# Nanobody substitutions against a nucleotidyl transferase domain

The target, from a polymerase nucleotidyl transferase domain-containing protein: MNRENLVRTIKEILQSSGIKKAYLFGSFARNEKKYHDIDIAIKPPKDFSLLDLAHLENVLEDKTNKKIDIGTIDSIHPLVKKYVKKDLIALL

The starting nanobody (VHH): QVQLVESGGGLVQTGDSLRLSCAASGRTISDLSMGWFRQAPGKERELVAAITVFLGEAYYADFAKGRFTISRDNAKNMLYLRMSSLKPEDTAVYYCAAEVLPPGGTYGSSIFYWGQGTQVTVSS

Folding the sequences together gives this model.
Amino acid sequence: MNRENLVRTIKEILQSSGIKKAYLFGSFARNEKKYHDIDIAIKPPKDFSLLDLAHLENVLEDKTNKKIDIGTIDSIHPLVKKYVKKDLIALL
Amino acid sequence: QVQLVESGGGLVQTGDSLRLSCAASGRTISDLSMGWFRQAPGKERELVAAITVFLGEAYYADFAKGRFTISRDNAKNMLYLRMSSLKPEDTAVYYCAAEVLPPGGTYGSSIFYWGQGTQVTVSS
């Protein structure tokens, strides 16, 4: 699956799952030729549980056949945060 | 605030089926995310299946897809895991877990409650 199709698939799933704010970051967001996973940051909706986060990650991995690493924008480590801001690509 | 008691484990042979039960008390489970986890000797605890409140669906680890079914009986306050086509690799202690969010909270505020576990042993 090419980059455009991956991004579209991710956006559709996040949107249909009720996620309202999400971003790509990391090497995939920078369009690097080699990447090991697709890094996604979401703003978790109200009542979104840890098991819901694991569930969403699993759905995305099943549909994209790629390793997905989902975190929240608020939980990104401070040392990584400055690089994340430079690389953010809005998905929603 | 939630007590969870698993039952239904035992010694079975490859290819057999088992149904695990989790009795919950202290709180109704209808609006909680709940799951089954397992831990084999020398390995970390891993998710088997969950029913989650926001997404509203069951989901399964890859090894469980097509073989295991999670279900919930809200009237009895029970969570179940029906396991079929069991393999020696499924040998583990199986744990029921419930995730409780404080009012208005998100996953960062979660508290997990765990049962004591039930042993499943699958012989070849």
């Amino acid at each position: 699956m090419n980059r455009e199709n991956l991004v579209r698939t991710i956006k559709e799933i996040l949107q249909s799952s009720g996620i309202k704010k999400a971003y790509l970051f990391g090497s995939f967001a920078r369009n690097e030729k080699k990447y090991h996973d697709i890094d996604i940051a979401i703003k978790p909706p109200k009542d979104f549980s840890l098991l819901d986060l694991a569930h969403l990650e699993n759905v995305l991995e099943d549909k994209t056949n790629k390793k997905i690493d989902i975190g929240t924008i608020d939980s990104i480590h401070p040392l990584v945060k400055k690089y994340v801001k430079k690389d953010l690509i809005a998905l929603l | 605030q939630v007590q969870l008691v698993e039952s239904g484990g035992g010694l079975v042979q490859t290819g057999d089926s088992l149904r695990l039960s989790c009795a919950a008390s202290g709180r109704t489970i209808s609006d909680l995310s709940m799951g089954w986890f397992r831990q084999a000797p020398g390995k970390e605890r891993e998710l088997v299946a969950a029913i989650t409140v926001f997404l509203g669906e069951a989901y399964y680890a890859d090894f469980a897809k097509g073989r295991f079914t999670i279900s919930r009986d809200n009237a009895k306050n029970m969570l179940y895991l029906r396991m079929s086509s069991l393999k020696p690799e499924d040998t583990a202690v199986y744990y029921c877990a419930a995730e409780v969010l404080p009012p208005g909270g998100t996953y960062g505020s979660s508290i997990f409650y765990w049962g004591q576990g039930t042993q499943v042993t699958v012989s070849s």

Numbering is sequential along each chain and follows no antibody scheme. The site centered on a target loop, Pro44 to Ser49, and the helix after it, which presented Leu50, Leu51, Asp52, His55 and Asn58. The binder's CDR3 lay where loop met helix, CDR1 reached Ser49 and Leu51, and CDR2 ran along the helix and across to target Ser17 and Gly18. All structures and effects described here were computed, not measured.

## The loop and the start of the helix

The first design changed glycine 35 to aspartate and tyrosine 107 to serine. Gly35 had grazed target Leu51, while Tyr107 lay against target Pro44, Ser49, Leu50 and Thr72 and shared a backbone hydrogen bond with Phe48. The pair was expected to reduce affinity greatly, and no reliable pose emerged. Either a charge beside Leu51 or lost packing at 107 could have been responsible.

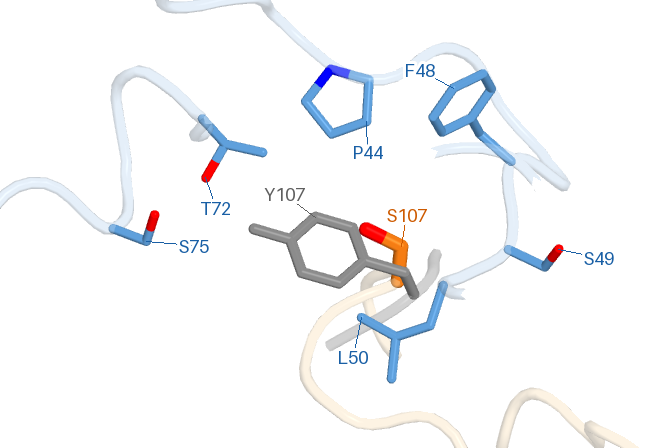
Tyrosine 107 (gray) to serine (orange), overlaid on the earlier pose, with target residues including Pro44, Leu50 and Thr72 in blue. In every panel, a dashed line is a polar contact in that particular model; the discussion ignores those that don't recur across predictions.

Next came serine 33 to asparagine and leucine 101 to proline. Ser33 had hydrogen-bonded to target Ser49 and touched Leu51; Leu101 had rested on target Asp47 and Ser49. The result was computed to be unfavorable, with the binder's placement uncertain. Proline may have distorted CDR3, although neither substitution was tested alone.

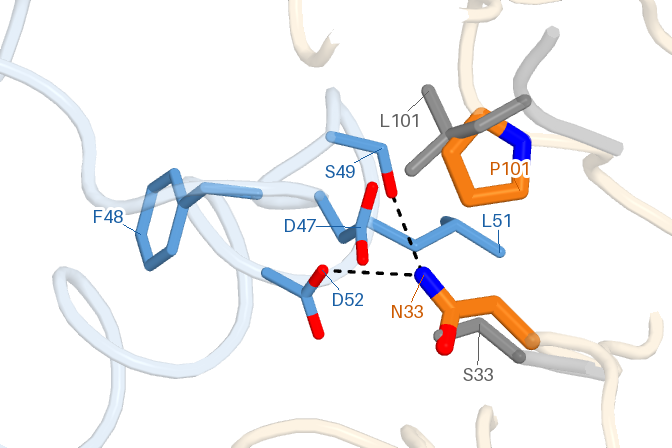
Serine 33 to asparagine and leucine 101 to proline, near target Asp47, Ser49 and Leu51.

Threonine 52 to isoleucine, tyrosine 59 to phenylalanine, glutamate 99 to isoleucine and phenylalanine 112 to isoleucine were tried together. Thr52 had hydrogen-bonded to target Asp52 and His55, and Glu99 to target Ser49 and the backbone of Leu50 and Leu51. Both aromatic residues had lain against the helix. Affinity was expected to fall sharply, and the pose was unresolved. A carboxylate suits the free backbone NH groups at the start of a helix, so losing Glu99 plausibly contributed.

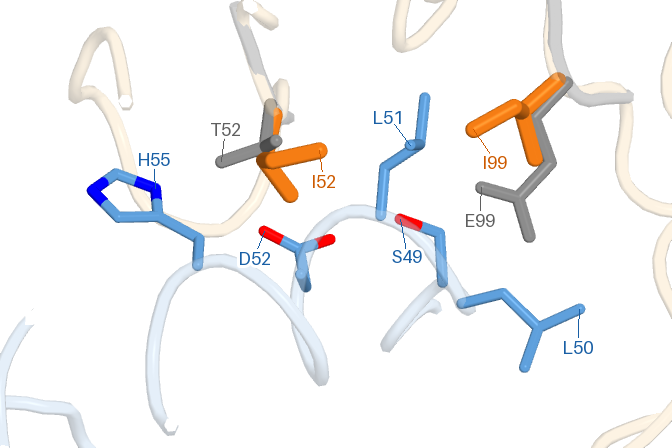
Glutamate 99 and threonine 52 each to isoleucine, overlaid on the earlier pose by target Ser49 through Asp52 and His55.

Another design combined glutamate 57 to serine, at the fringe of target His55, with tyrosine 107 to leucine, on the patch around target Pro44 and Leu50. This was expected to enhance affinity and became the best design so far. Leu107 kept the tyrosine's packing partners without its backbone bond. Binder Leu47 and Ser110 gained contact with target Leu51 and Leu50, respectively, while Tyr59 left target Ala54. A smaller hydrophobic side chain may have let the binder settle closer.

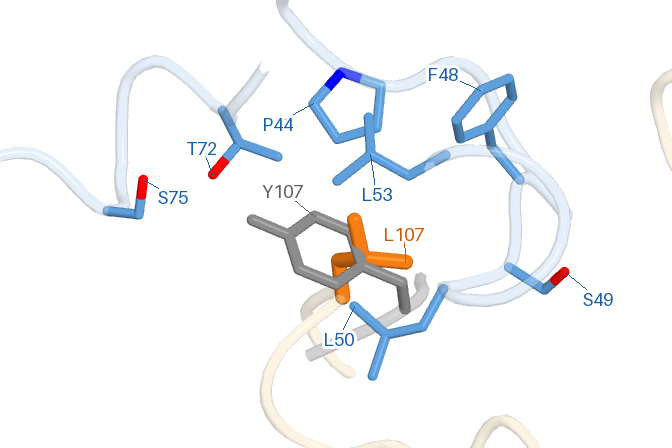
Tyrosine 107 to leucine, among target Pro44, Ser49, Leu50 and Thr72.

On that background came serine 33 to lysine, serine 57 to threonine, leucine 101 to phenylalanine and leucine 107 to glycine. Ser33 had bonded to target Ser49 and Leu107 had covered the Pro44 patch; the other two made only glancing contact. The combination was computed to be strongly unfavorable and gave no dependable pose. Glycine probably left the patch bare, and lysine may have crowded Ser49.

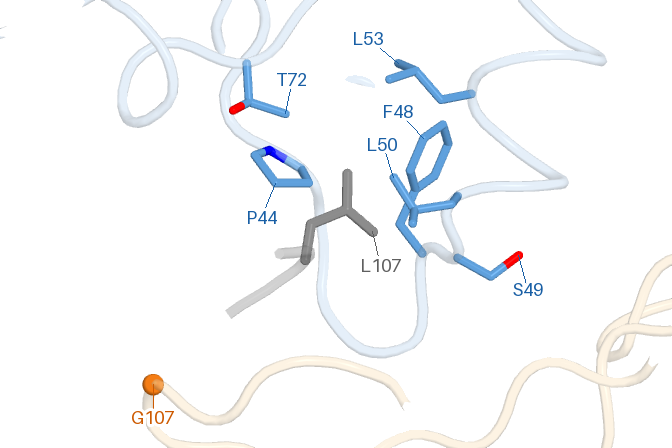
Leucine 107 to glycine, overlaid on the earlier pose beside target Pro44, Leu50 and Thr72.

## Along the helix face

Threonine 28 to serine was paired with tyrosine 59 to methionine. Thr28 had no consistent target contact, and Tyr59 lay on target His55 and Asn58. Computed to be favorable, both substitutions were carried forward. Ser28 stayed off the interface, while Met59 kept those contacts and added target Ala54, suggesting that a flexible chain followed the helix better than a ring.

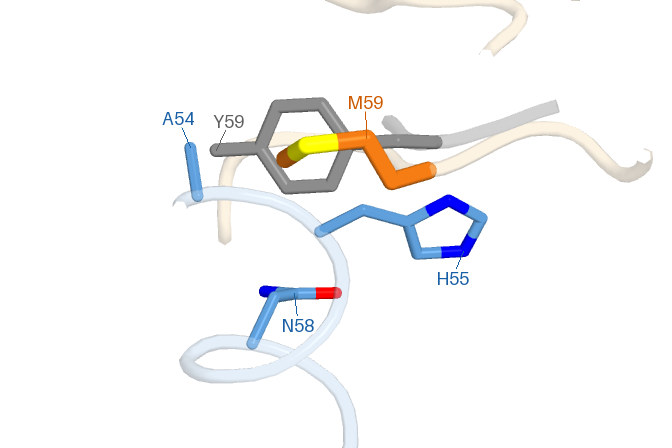
Tyrosine 59 to methionine, against target Ala54, His55 and Asn58.

Valine 53 to alanine and phenylalanine 54 to tyrosine followed. Val53 had brushed target Asp47, Ser49 and Asp52; Phe54 had contacted target Gly18, Pro45, Phe48 and Asp52. Expected affinity was essentially unchanged, and the pair was not kept. Tyr54 retained a backbone bond to Asp52 but lost Gly18, while binder Leu55 and Glu99 picked up target Phe48 and Leu51, respectively. Gains and losses may have cancelled.

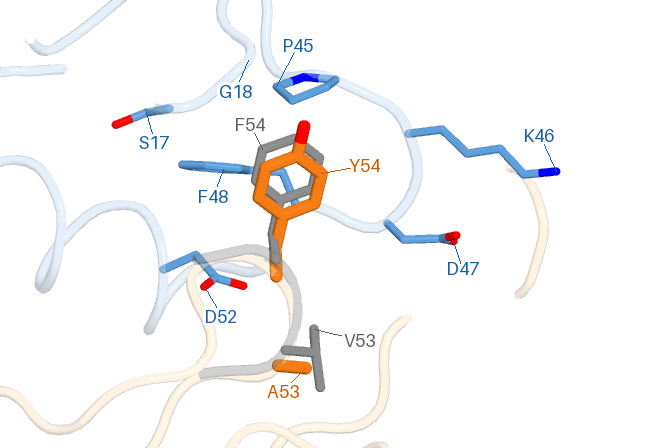
Phenylalanine 54 to tyrosine and valine 53 to alanine, near target Gly18, Pro45, Phe48 and Asp52.

The next design took alanine 58 to leucine, methionine 59 to serine, glutamate 99 to serine and leucine 107 to valine. Ala58 had skimmed target His55, Met59 lay along the helix, Glu99 bonded to its start, and Leu107 covered the Pro44 patch. A large reduction in affinity was expected, with no trustworthy pose. The three shortened side chains may no longer have reached their partners.

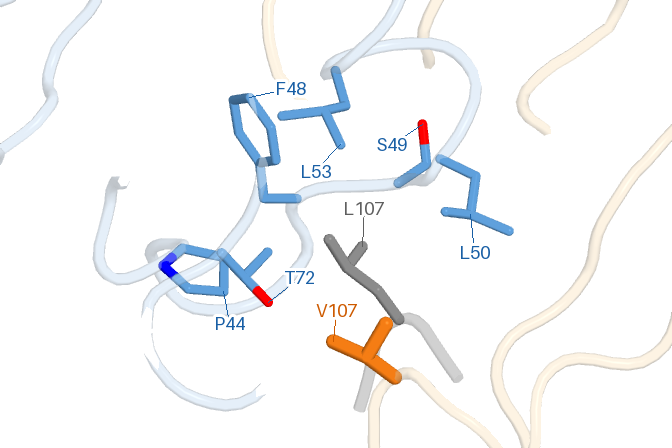
Leucine 107 to valine, overlaid on the earlier pose near target Pro44, Leu50 and Thr72.

Methionine 59 to tyrosine, on target Ala54, His55 and Asn58, was combined with leucine 101 to proline, on target Asp47. This was computed to be highly unfavorable. Tyr59 lost Ala54, Pro101 made no lasting contact, and binder Leu107 and Ser110 lost target Pro44 and Leu50, respectively. Proline may have shifted CDR3, compounding a poorer fit at 59.

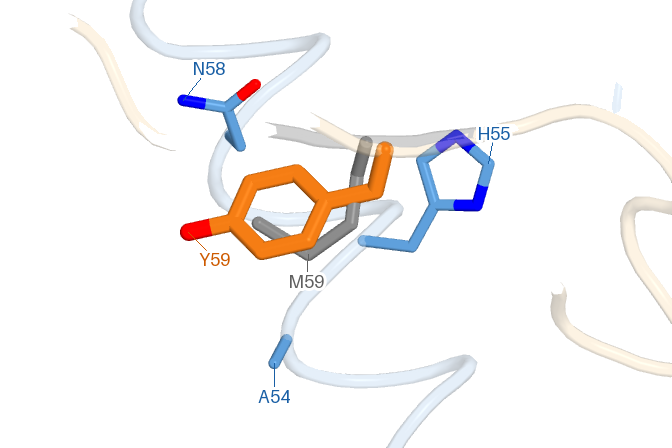
Methionine 59 to tyrosine, beside target Ala54, His55 and Asn58.

## Between the helix and target Ser17

Leucine 55 to valine came with phenylalanine 112 to asparagine. Leu55 had touched target Ser17, Asp52, His55 and Leu56, and Phe112 had covered target Leu50 and Leu51. The pair was expected to reduce affinity substantially, and the binder could not be placed with confidence. Valine's shorter reach and a polar amide against leucines were both plausible causes.

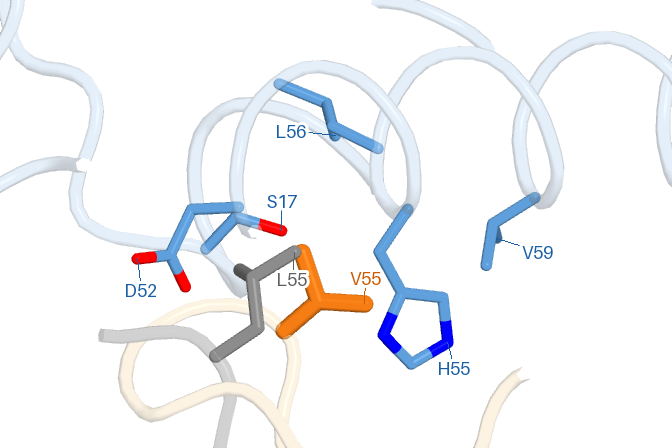
Leucine 55 to valine, among target Ser17, Asp52, His55 and Leu56.

Serine 33 to asparagine, phenylalanine 54 to tyrosine, leucine 55 to phenylalanine and serine 57 to glutamate were then combined. Ser33 had contacted target Ser49 and Leu51, Phe54 and Leu55 had packed around target Asp52, and Ser57 had grazed His55. The set was computed to be favorable and became the best design so far.

Tyr54 now hydrogen-bonded to the backbone of target Ser17, and Phe55 added target Phe48 to the leucine's partners. Asn33 kept the Ser49 bond but left target Leu51, which binder Ala50 and Glu99 now touched; Glu57 stayed peripheral. The backbone bonds from 54 and 55 to Asp52 disappeared, as did binder Thr52's contacts with His55. Since Asn33 and Tyr54 had each appeared earlier without a gain, the benefit may have depended on the combination, perhaps on the neighboring rings fitting together.

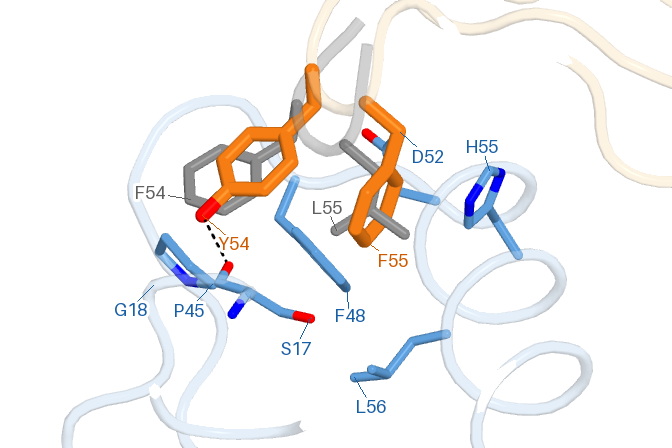
Phenylalanine 54 to tyrosine and leucine 55 to phenylalanine, by target Ser17, Pro45, Phe48 and Asp52.

From this design, phenylalanine 55 to histidine and glutamate 99 to tyrosine were tried. Phe55 had spanned target Ser17, Phe48 and the helix, while Glu99 bonded to the helix start. Expected affinity dropped steeply, and no pose was convincing. Tyrosine probably could not reproduce the carboxylate's bonds, and histidine offered less hydrophobic surface.

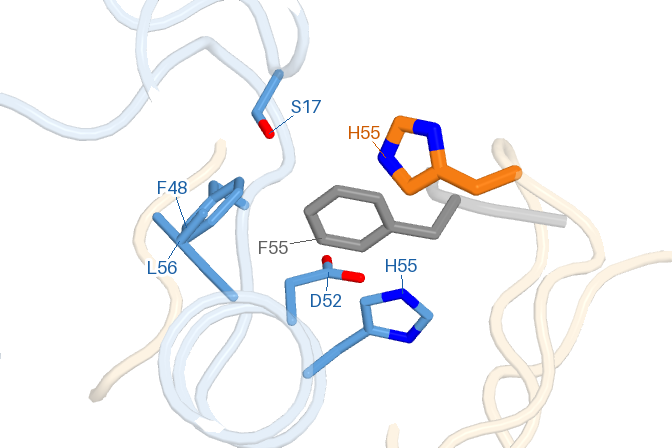
Phenylalanine 55 to histidine, overlaid on the earlier pose near target Ser17, Phe48 and Leu56.

A broader design made methionine 34 to isoleucine, phenylalanine 55 to threonine, methionine 59 to leucine and glutamate 99 to phenylalanine. Met34 had scarcely reached target Leu51, whereas the others all engaged the helix. It was computed to be very unfavorable and lacked a reliable pose. Lost hydrogen bonding at 99 and reduced bulk at 55 were likely contributors.

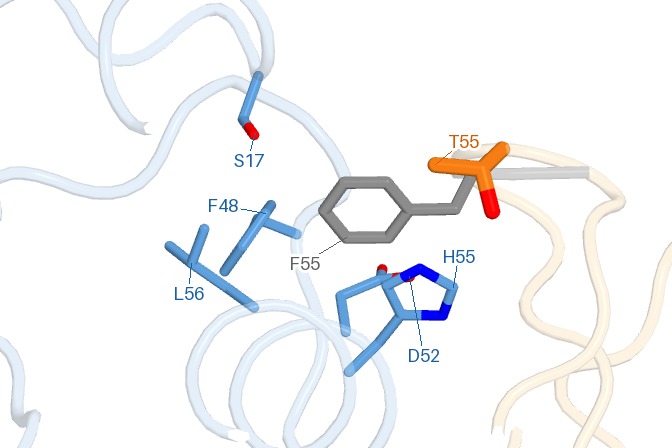
Phenylalanine 55 to threonine, overlaid on the earlier pose by target Phe48, Asp52 and His55.

Phenylalanine 55 to methionine was joined by serine 110 to histidine. The ring had reached target Ser17, Phe48, Asp52, His55 and Leu56, and Ser110 had touched target Leu50. These substitutions were expected to reduce affinity greatly. His110 still met Leu50, but Met55 kept only Asp52 and His55, with a backbone bond to Asp52. Methionine seemed less able than a ring to span this surface, though His110 may also have mattered.

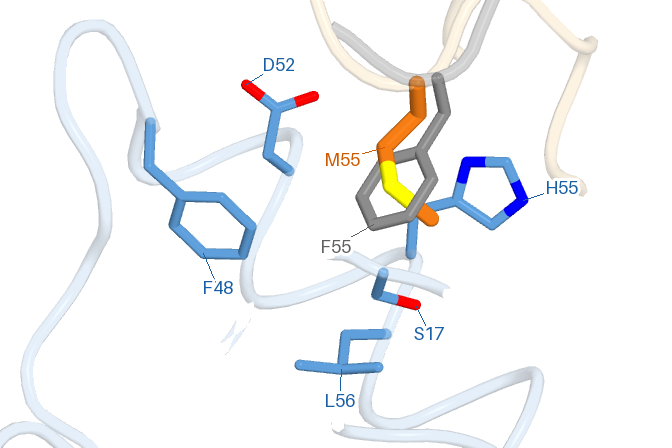
Phenylalanine 55 to methionine, among target Ser17, Phe48, Asp52, His55 and Leu56.

## Around target Phe48, Ser49 and the adjoining helix

Tyrosine 54 to methionine and leucine 107 to phenylalanine altered two residues that touched target Phe48; Tyr54 also bonded to target Ser17. The pair was computed to be strongly unfavorable. Met54 lost target Ser17 and Pro45, while Phe107 kept the leucine's contacts and added target Leu53. Binder Glu99 no longer packed against Ser49. The losses may have outweighed the added contact, or a ring at 107 may again have fitted less well than leucine.

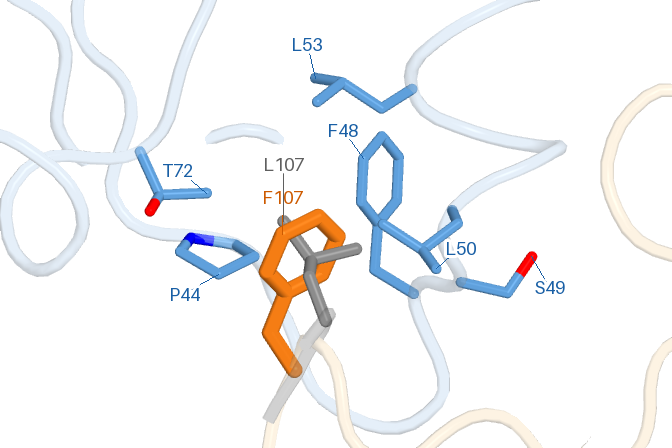
Leucine 107 to phenylalanine, near target Pro44, Phe48, Leu53 and Thr72.

Next were asparagine 33 to arginine, tyrosine 54 to glutamate, glutamate 57 to aspartate and phenylalanine 112 to glycine. The old residues had met target Ser49, the Ser17 and Asp52 region, His55 (faintly) and Leu51, respectively. A large loss of affinity was expected, and the pose was undetermined. Glu54 may have been repelled by Asp52, while glycine offered Leu51 no side chain.

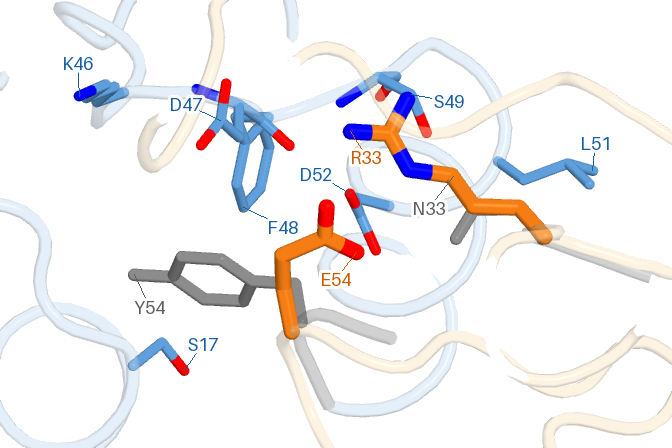
Tyrosine 54 to glutamate and asparagine 33 to arginine, overlaid on the earlier pose near target Ser17, Ser49 and Asp52.

Asparagine 33 to threonine accompanied methionine 59 to leucine. Asn33 had bonded to target Ser49, and Met59 lay on target Ala54, His55 and Asn58. The computed effect was highly unfavorable. Thr33 traded the hydrogen bond for contact with target Leu51, a possible cause. Leu59 kept the same partners, so the contacts did not explain any cost there.

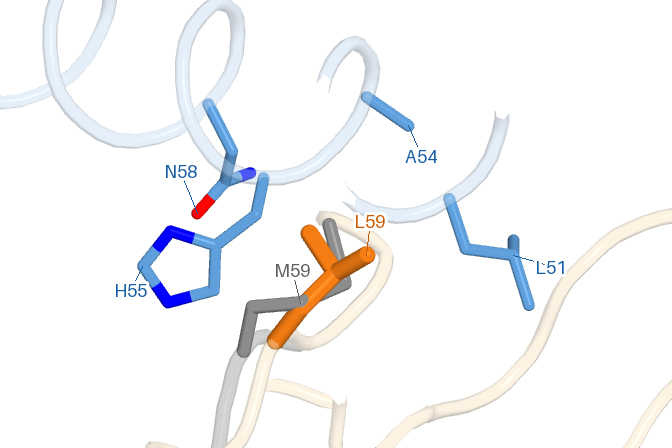
Methionine 59 to leucine, beside target Leu51, Ala54, His55 and Asn58.

Tyrosine 54 to leucine, methionine 59 to tyrosine, leucine 101 to proline and phenylalanine 112 to leucine were made together. Their target partners had included Ser17, Ala54, Asp47 and Leu51, respectively. This design was expected to reduce affinity severely and yielded no credible pose. Removing the Tyr54 hydroxyl and constraining CDR3 with proline could both have contributed.

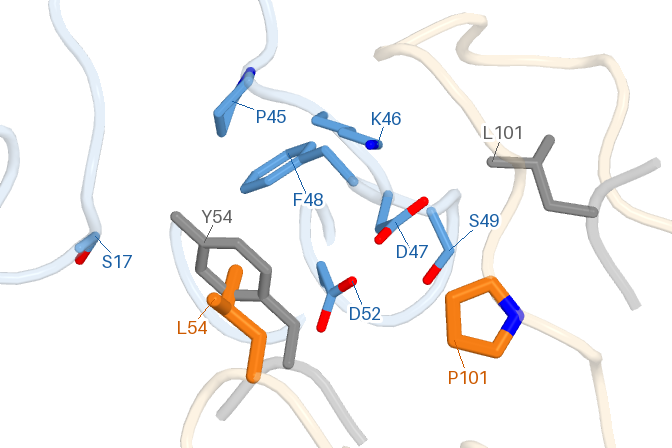
Tyrosine 54 to leucine and leucine 101 to proline, near target Ser17, Pro45, Asp47 and Phe48.

## The whole interface

The best design overall differed from the start by Ser28, Asn33, Tyr54, Phe55, Met59 and Leu107, with position 57 back at glutamate. Its interface was confidently predicted, and its expected affinity was far above that of the start.

The final sequence: QVQLVESGGGLVQTGDSLRLSCAASGRSISDLNMGWFRQAPGKERELVAAITVYFGEAMYADFAKGRFTISRDNAKNMLYLRMSSLKPEDTAVYYCAAEVLPPGGTLGSSIFYWGQGTQVTVSS

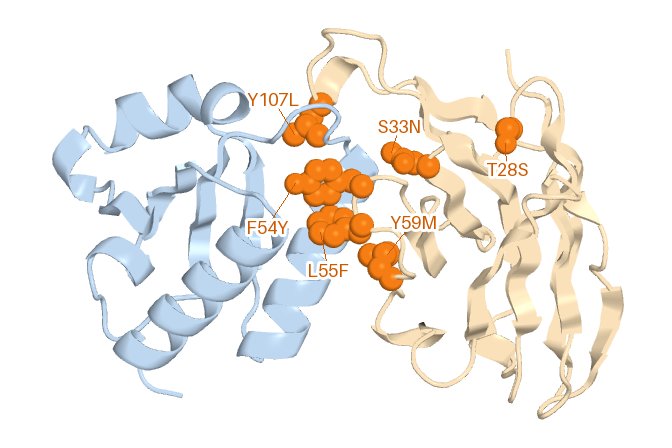
The final complex, with the target pale blue, the binder pale orange and side chains that differ from the start as orange spheres.

The predictions favored a binder with a polar center and hydrophobic packing around it. At the center, binder Glu99 bonded to target Ser49 and the backbone of Leu50 and Leu51, asparagine or serine at 33 also bonded to Ser49, and binder Thr52 bonded to target Asp52. Around it, the favored residues were aromatic at 54 and 55 toward target Ser17 and Phe48, flexible methionine at 59 along the helix, leucine at 107 on the Pro44 patch, and phenylalanine at 112 against target Leu51.

The predictions disfavored designs that replaced Glu99 or Phe112, put proline at 101, shrank 107 below leucine, removed the ring at 54 or 55, or introduced charge at 33, 35 or 54. Because every design changed several residues at once, each single-position preference remained an inference.